The target was a GAF domain-containing protein from the Leotiomyceta fungi, and the sequence used may be just one domain of it. Its binding site consisted mostly of loops, one rich in acidic residues, beside a short stretch of helix.

Target sequence: MVHADASNFADGITKEDAYEQVLWQAEGLITDQRNWVCNLSNAASLLWHAYKSLESPSKDVNWAGFYVLDKSSQDPQLILGPFQGKVACQTIKFGKGVCGAAAATQETQLVRDVEEFPGHIACDGDSKSEIVVPIVVAQDDGSKKLVAIIDIDCAELNGFDEVDKAHLEQLAALLAKSCDW

Starting antibody Fv: VH: DVQLQESGPSLVKPSQTLSLTCSVTGDSITRAHWSWIRKFPGNRLEYMGYVASRGRARYNPSLKSRISITRDTSKNQYYLDLNSVTTEDTATYYCANNPLDYWGQGTLVTVSA VL: DIVLTQSPATLSVTPGNSVSLSCRASQSVGANLHWYQQKSHESPRLLIKYVSLRASGIPSRFRGRGRGTRFRLSINSVETEDFGMYFCQQSKDTSVTFGGGTKLEIK

Predicted structure:
């Protein structure tokens, strides 16, 4: 069902075209698949290879993946989910660092320079920029529940911009509705 | 838990440099950003600036010409230098992490002739 | 700079009653608003971050709400240990400013 060709991106592809491929391939891969481990693993691979096919600074992404709500914890926190990159922090408390801010506010955190972000935590000591996009699901009472975050780190400043935000928010919405959480 | 402790003189003469040290225990200063805040008589708080996890400092624009925040990672300490002080710099000075979860006890610095 | 205006400046309350403290920003800070308590002869203590997330060890009687330019801190059934100064603080972008404070005192 899944083909390795889904994560093959042309060298020199534009960011917009790379994201269009990520979204199109992700939609195909999640068809008839609701397991979040499977879907997030594939999404992490697509994102990783998409960035590695772009020019710097985007090529200098050094971590791409997910944290998911830690159901075993009584306190609000995330636990490491599927990812590409080096080993990372295993848990993230809500409100701590860029990832914790995304979880607490349920708003995308687009950080062009991590040294300018209040409360940045240096889990990835080489990261200079980061984008974190919350994955939220609607509850019966009209509230939104945070179930996961997309987290992408870059070793260069300005690795991310509004194109990343818009497309990652689309991916977050797709994953939110397509997985059993 | 992270603990912070301010140290330095309690009395500084006008036109001199106010120099304070913050000693941090319970975490490495290379893993976060570290701030200085002061509280004036009358309970007004002013954020002075921070030194980032990689050592670059950022300052409140109102202080930019007079302030320096530096660190020594081998001692796990960071420092405030405020040049050319006046009596209006009399305040309680706090060190704190950024985003201000943990605060030192504070040290009162009086600027008078 | 973003100016935070807290009201009232002083709030007198009988223990057991509930209160609400106001913080207004001169421009939107989104959800980047935090609340601190400072009792006499103590350092400020973080109560709530990102509008509504209570810090570790903060009792559930402290609740925050708001967004954008208007924020409130509620204290249900005020206890004697709650008297002191309360400050809001914004952290939008690289700017950090504090409100002027609200003194909560016994009636």
């Amino acid at each position: 069902m899944v083909h390795a060709d889904a994560s093959n991106f042309a060298d020199g592809i534009t960011k917009e075209d790379a994201y269009e491929q990520v979204l199109w391939q992700a939609e195909g891969l999640i068809t008839d698949q609701r397991n979040w481990v499977c879907n997030l693993s594939n999404a992490a691979s697509l994102l990783w290879h998409a960035y590695k096919s772009l020019e710097s600074p985007s090529k200098d992404v050094n971590w791409a993946g997910f944290y998911v709500l830690d159901k075993s914890s009584q306190d609000p926190q995330l636990i490491l989910g599927p990812f590409q990159g080096k080993v990372a922090c295993q848990t993230i408390k809500f409100g701590k660092g860029v990832c914790g801010a995304a979880a607490a506010t349920q708003e995308t955190q687009l950080v062009r320079d991590v040294e300018e972000f209040p409360g940045h935590i240096a889990c990835d000591g080489d990261s200079k920029s980061e984008i974190v996009v919350p994955i939220v699901v609607a509850q019966d009472d009209g509230s939104k529940k945070l179930v996961a975050i997309i987290d992408i780190d870059c070793a260069e400043l300005n690795g991310f911009d509004e194109v990343d935000k818009a497309h990652l928010e689309q991916l977050a919405a797709l994953l939110a509705k397509s997985c059993d959480w | 838990d992270v603990q912070l402790q301010e140290s330095g003189p309690s009395l500084v003469k006008p036109s001199q440099t106010l120099s304070l040290t913050c000693s941090v225990t319970g975490d490495s200063i290379t893993r976060a950003h570290w701030s200085w805040i002061r509280k004036f008589p009358g309970n007004r708080l002013e954020y002075m600036g921070y030194v980032a996890s990689r050592g670059r400092a950022r300052y409140n624009p109102s202080l930019k010409s007079r302030i320096s925040i530096t660190r020594d990672t081998s001692k796990n300490q960071y420092y405030l230098d405020l040049n050319s002080v006046t009596t209006e710099d009399t305040a309680t000075y706090y060190c704190a992490n950024n985003p201000l979860d943990y605060w030192g006890q504070g040290t009162l610095v009086t600027v008078s002739a | 700079d973003i100016v935070l205006t807290q009201s009232p400046a002083t709030l007198s309350v009988t223990p057991g009653n509930s209160v609400s403290l106001s913080c207004r920003a001169s421009q939107s800070v989104g959800a980047n608003l935090h609340w601190y308590q400072q009792k006499s002869h103590e350092s400020p203590r973080l109560l709530i971050k990102y509008v509504s997330l209570r810090a570790s060890g903060i009792p559930s009687r402290f609740r925050g709400r708001g967004r954008g330019t208007r924020f409130r801190l509620s204290i249900n059934s005020v206890e004697t240990e709650d008297f002191g100064m309360y400050f809001c603080q914004q952290s939008k972008d690289t700017s950090v400013t504090f409100g002027g404070g609200t003194k909560l005192e016994i009636k």

Every structure and every verdict on binding here was computed, not measured. Numbering is sequential along each chain, and residues marked heavy or light belong to the antibody. Each step was compared with the template, the best design up to that point.

The first step, light Thr94Pro in CDR-L3, was predicted to leave binding about the same. Threonine had rested against target Glu116, whereas proline made no lasting contact, so that touch seemed dispensable. The template was unchanged.

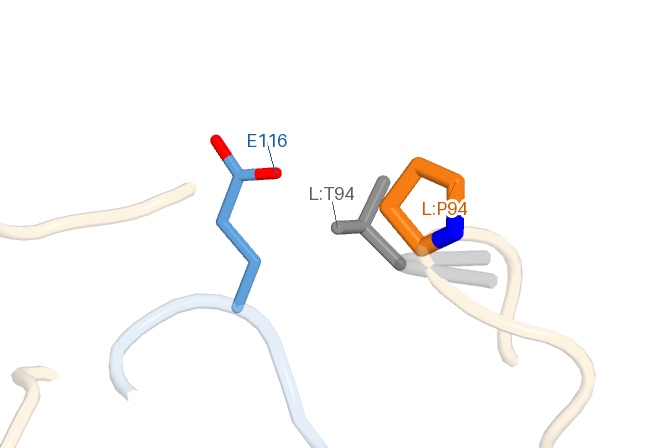
Light Thr94Pro near target Glu116, with the old side chain gray, the new one orange and target residues blue. In every panel, a dashed line is a polar contact in that particular model; the text counts only contacts that most of the models share.

Heavy Arg58Lys in CDR-H2 was computed to be neutral and was not kept. Lysine preserved the positive charge and, like arginine, lay against target Glu116 and formed a salt bridge with it.

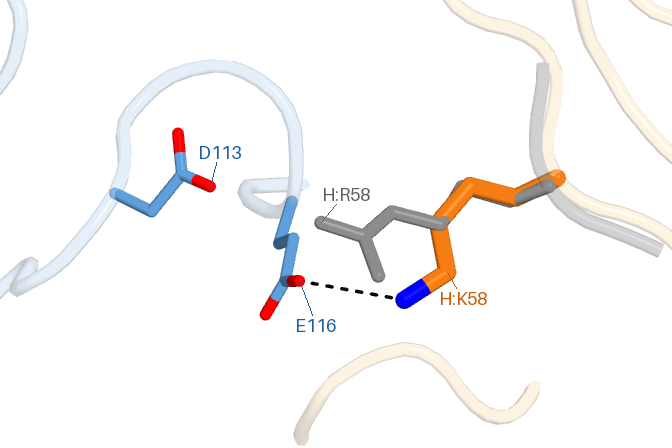
Heavy Arg58Lys with target Asp113 and Glu116.

The framework swap light Lys49Ser was predicted to be harmless, though no improvement, and was set aside. Lysine had touched target Gly95 while sitting near the like charge of target Lys96. Serine made no stable contact, and heavy Asn98 lost its packing on target Pro118. Relief of repulsion may have offset the lost packing.

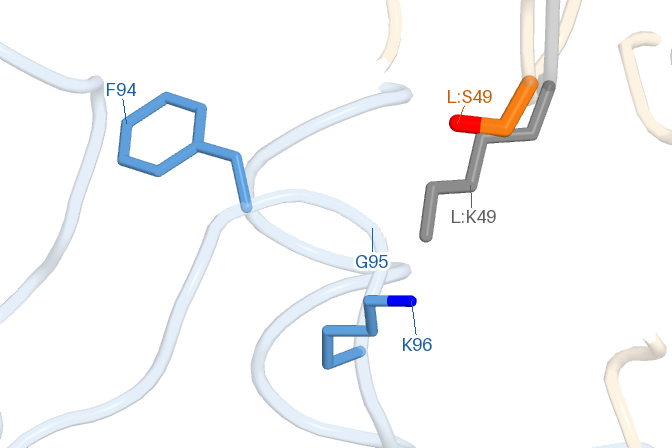
Light Lys49Ser with target Phe94, Gly95 and Lys96.

Heavy Tyr50Asn in CDR-H2 was predicted to weaken binding and was dropped. Tyrosine had hydrogen-bonded to the backbone of target Glu115, which the shorter asparagine apparently could not reach. Heavy His33 also lost its hydrogen bond to the target Val114 backbone, and heavy Pro99 its packing on target Gly119, suggesting that the tyrosine helped seat the whole loop.

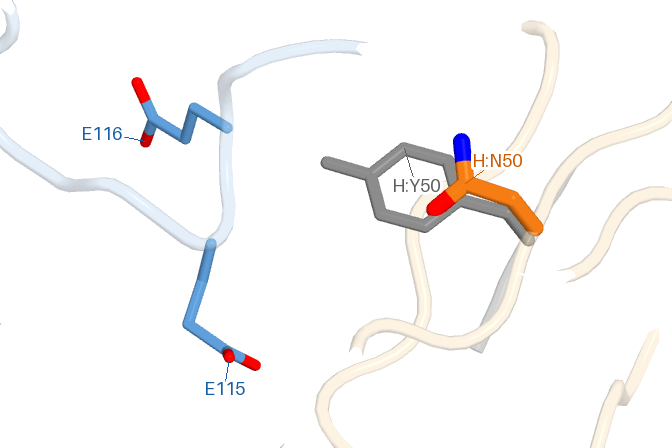
Heavy Tyr50Asn with target Glu115 and Glu116.

Heavy Ala32Gln + light Asp93Thr outperformed the template in silico and replaced it. In CDR-H1, glutamine only grazed target His120, as alanine had. In CDR-L3, aspartate had brushed target Glu116 and Pro118, while threonine had no persistent contact. Removing a negative charge near Glu116 might have helped, but the contacts offered no clear explanation, and neither swap could be credited alone.

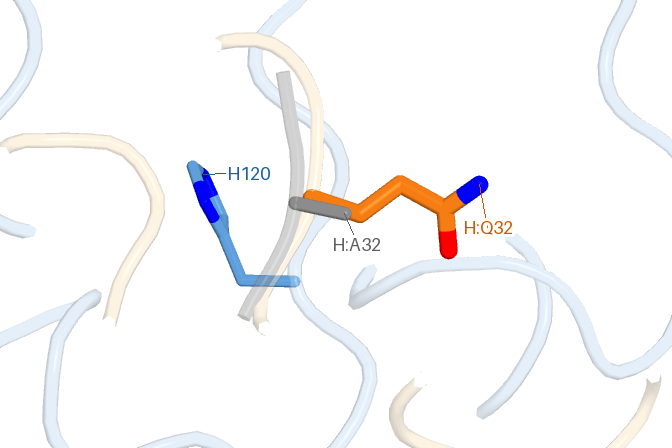
Heavy Ala32Gln with target His120.

Light Tyr50Asp in CDR-L2 made the antibody far less likely to bind, by the model, and was discarded. The ring had lain across target Gly95, Ala101, Ala104 and Thr105, a patch of small residues well suited to a broad, flat side chain. With aspartate, the antibody could not be placed reliably on the target. A short, charged group probably could not cover that surface and was costly to bury there.

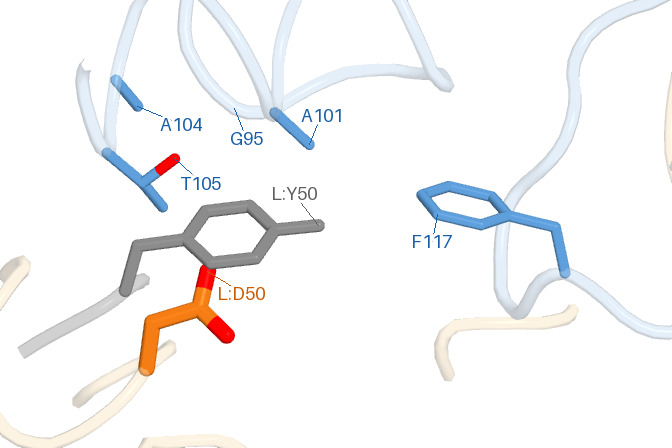
Light Tyr50Asp with target Gly95, Ala101, Ala104, Thr105 and Phe117.

Light Ala31Lys in CDR-L1 was predicted to strengthen binding and entered the template. Alanine had simply touched target Thr105. Lysine kept that contact, hydrogen-bonded to the Thr105 backbone and extended to target Glu107. Elsewhere, heavy His33 gained packing on target Glu115, while heavy Arg56 lost its salt bridge to that residue. Longer reach and a positive tip near an acidic residue plausibly explained the gain.

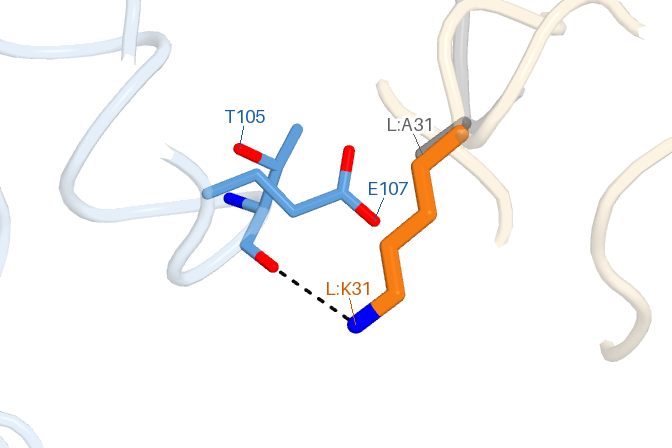
Light Ala31Lys with target Thr105 and Glu107.

Heavy Asn98Leu + light Ser91Leu, in CDR-H3 and CDR-L3, was computed to be unfavorable and was not adopted. Heavy Asn98 had hydrogen-bonded to the target Gly119 backbone. Leucine there bonded to Gly119 through its own backbone and packed on target Pro118, which light residue 91 touched both before and after. Heavy Arg54 gained a backbone hydrogen bond to target Glu115. Crowding around Pro118 or the loss of polar side chains may have been responsible, but the swaps were not tested separately.

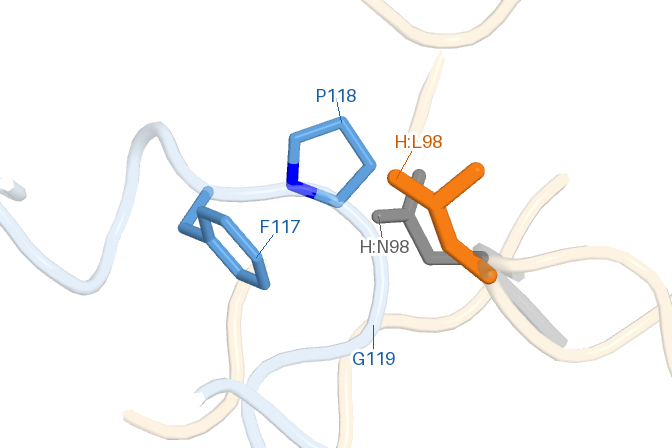
Heavy Asn98Leu with target Phe117, Pro118 and Gly119.

Light Ser91Ala + light Thr93Val, both in CDR-L3, underperformed in silico, so the template stood. Alanine sat against target Pro118 as serine had, and neither threonine nor valine engaged the target consistently. The contacts did not explain the loss. Each swap removed a hydroxyl, which might have mattered for the loop's shape or hydration.

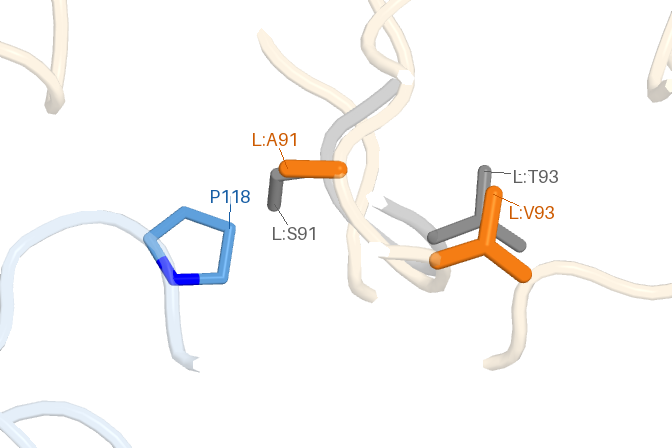
Light Ser91Ala + light Thr93Val with target Pro118.

Heavy Pro99Gly in CDR-H3 was predicted to be helpful and was carried forward. Proline had pressed against target Gly119, which glycine only skimmed, but CDR-H1 gained contacts. Heavy Arg31 hydrogen-bonded to the target Ala122 backbone, heavy Gln32 packed on target Ile121, and heavy His33 packed on target His120. Removing the rigid ring probably let the heavy chain settle closer, showing how a swap can act through other residues.

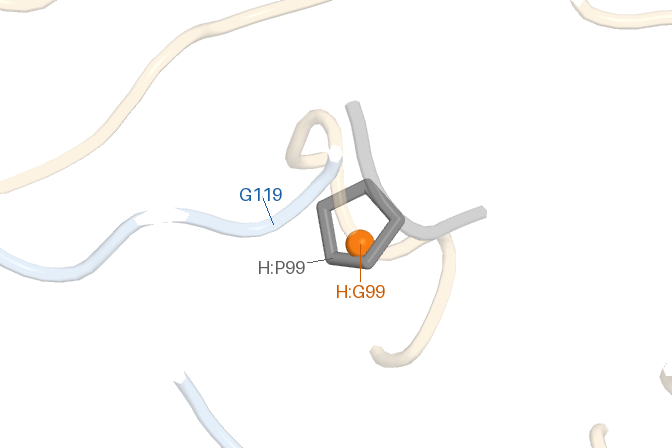
Heavy Pro99Gly with target Gly119.

Heavy Gln32Glu made little difference to predicted binding, and glutamine stayed. The similarly shaped glutamate leaned on target Ile121 just as glutamine had, so the contact seemed indifferent to the added charge.

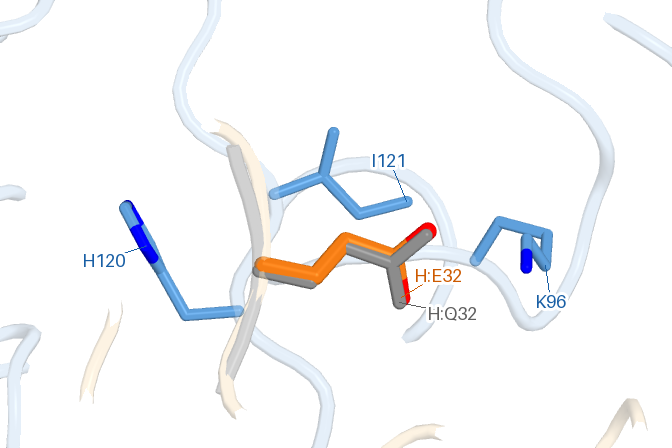
Heavy Gln32Glu with target Lys96, His120 and Ile121.

With heavy Arg58Thr, the antibody was about as likely to bind, by the model, and the template was retained. Threonine gave up both the packing and the salt bridge with target Glu116. However, heavy Arg56 took over the bridge, and heavy Arg54 gained a backbone hydrogen bond to target Glu115. These neighbors probably compensated.

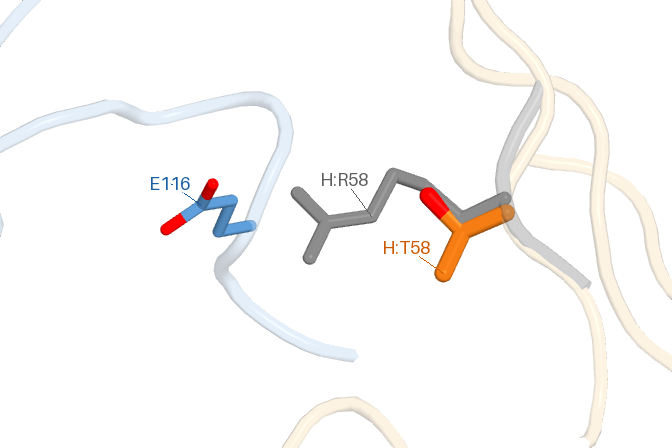
Heavy Arg58Thr with target Glu116.

Heavy Tyr50Ser was predicted to be harmful and was rejected. Serine offered a hydroxyl but lost the hydrogen bond to the target Glu115 backbone, and heavy Asn98 slipped off target Pro118. Together with the asparagine result, this implied that a polar group was not enough without the ring's length and bulk.

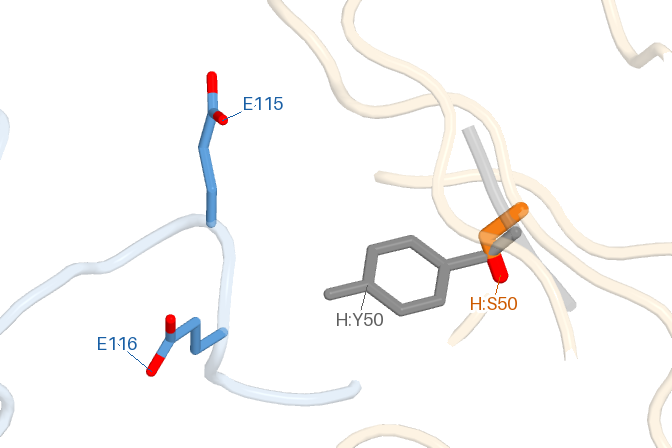
Heavy Tyr50Ser with target Glu115 and Glu116.

Heavy Arg56Lys in CDR-H2 performed on a par with the template in silico and was left out. By then, arginine was only brushing target Asp113, Glu115 and Glu116, and lysine merely grazed Glu115. With the charge preserved, there was apparently little to lose.

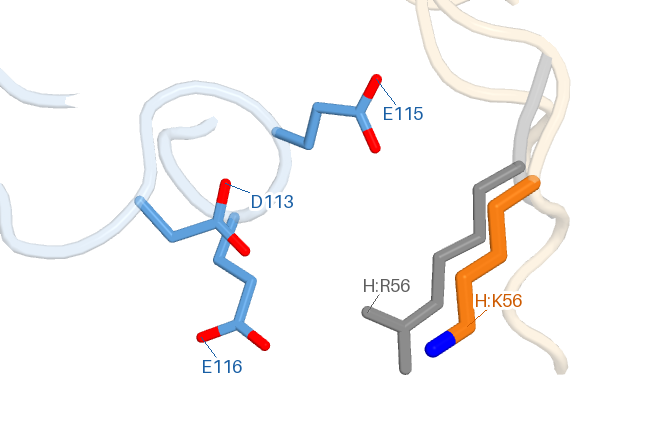
Heavy Arg56Lys with target Asp113, Glu115 and Glu116.

Heavy Arg58Asn was computed to be neutral, and arginine remained. Asparagine lost hold of target Glu116, and heavy Arg56 again supplied the salt bridge. Heavy Arg54 gained a backbone hydrogen bond to target Glu115 but lost its bond to the target Asp126 backbone. The lysine, threonine and asparagine results all suggested that Glu116 could take its positive partner from either position.

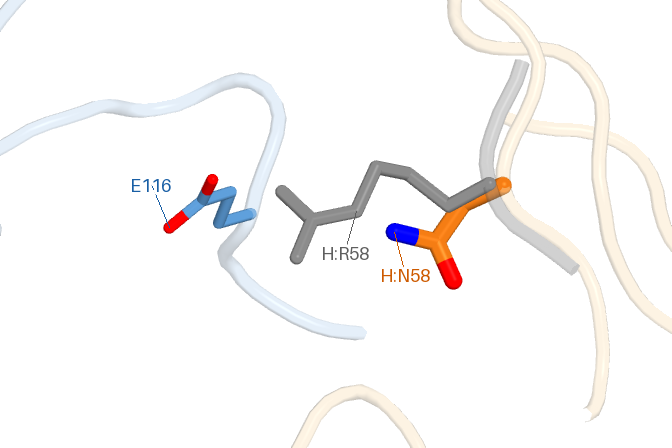
Heavy Arg58Asn with target Glu116.

Light Leu33Val in CDR-L1 left predicted binding essentially unchanged and was not taken up. Neither side chain made sustained contact with the target, and the modest trim in size appeared to be tolerated.

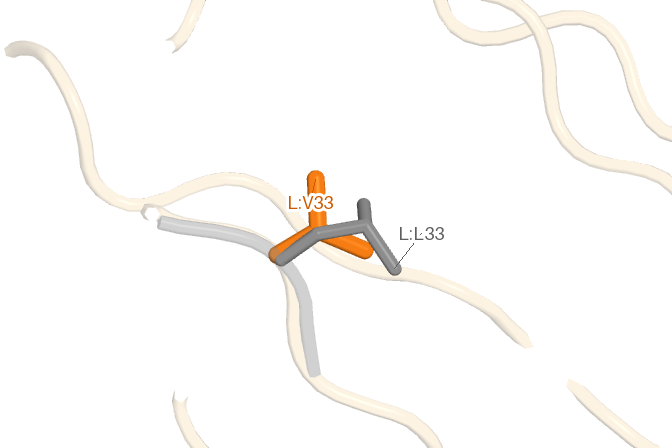
Light Leu33Val, with no target residue close enough to be drawn.

The best design overall carried heavy Ala32Gln + heavy Pro99Gly + light Ala31Lys + light Asp93Thr. It far outperformed the starting antibody in silico, and its interface was modelled with confidence.

Final sequence: VH: DVQLQESGPSLVKPSQTLSLTCSVTGDSITRQHWSWIRKFPGNRLEYMGYVASRGRARYNPSLKSRISITRDTSKNQYYLDLNSVTTEDTATYYCANNGLDYWGQGTLVTVSA VL: DIVLTQSPATLSVTPGNSVSLSCRASQSVGKNLHWYQQKSHESPRLLIKYVSLRASGIPSRFRGRGRGTRFRLSINSVETEDFGMYFCQQSKTTSVTFGGGTKLEIK

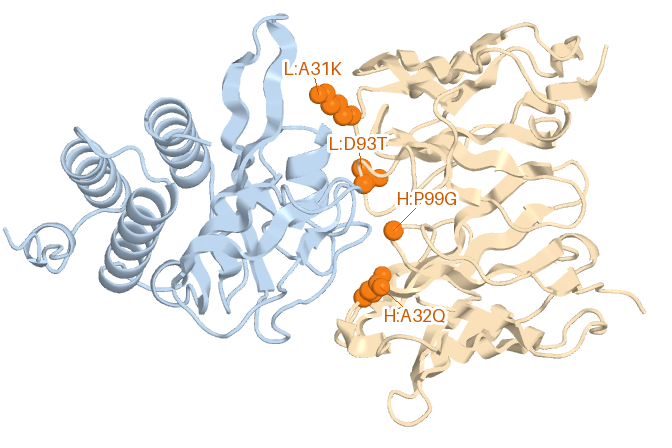
The whole final complex, with the target pale blue, the antibody pale orange and side chains that differ from the start as orange spheres.

For this target, the predictions favored keeping tyrosine at light 50, covering the target patch from Gly95 to Thr105, and at heavy 50, reaching the target Glu115 backbone. They also favored a long, positive side chain at light 31, beside target Thr105 and Glu107, and glycine over proline at heavy 99, which apparently let CDR-H1 meet target His120 through Ala122. Heavy Gln32 and light Thr93 were favored as a pair.

Heavy His33 and Arg54 gripped the target's long loop, largely through its backbone, while light Leu53 met target Phe94 and light Arg67 paired with target Glu107, though none of these was varied. Target Glu116 consistently found a positive partner, from heavy 58 or heavy 56. Light 33, 49 and 94 tolerated the swaps tried.

The predictions argued against short polar replacements for either tyrosine, above all aspartate at light 50. They also disfavored both paired swaps that made the area around target Pro118 less polar, leaving heavy Asn98, light Ser91 and light Thr93 as the safer choices there.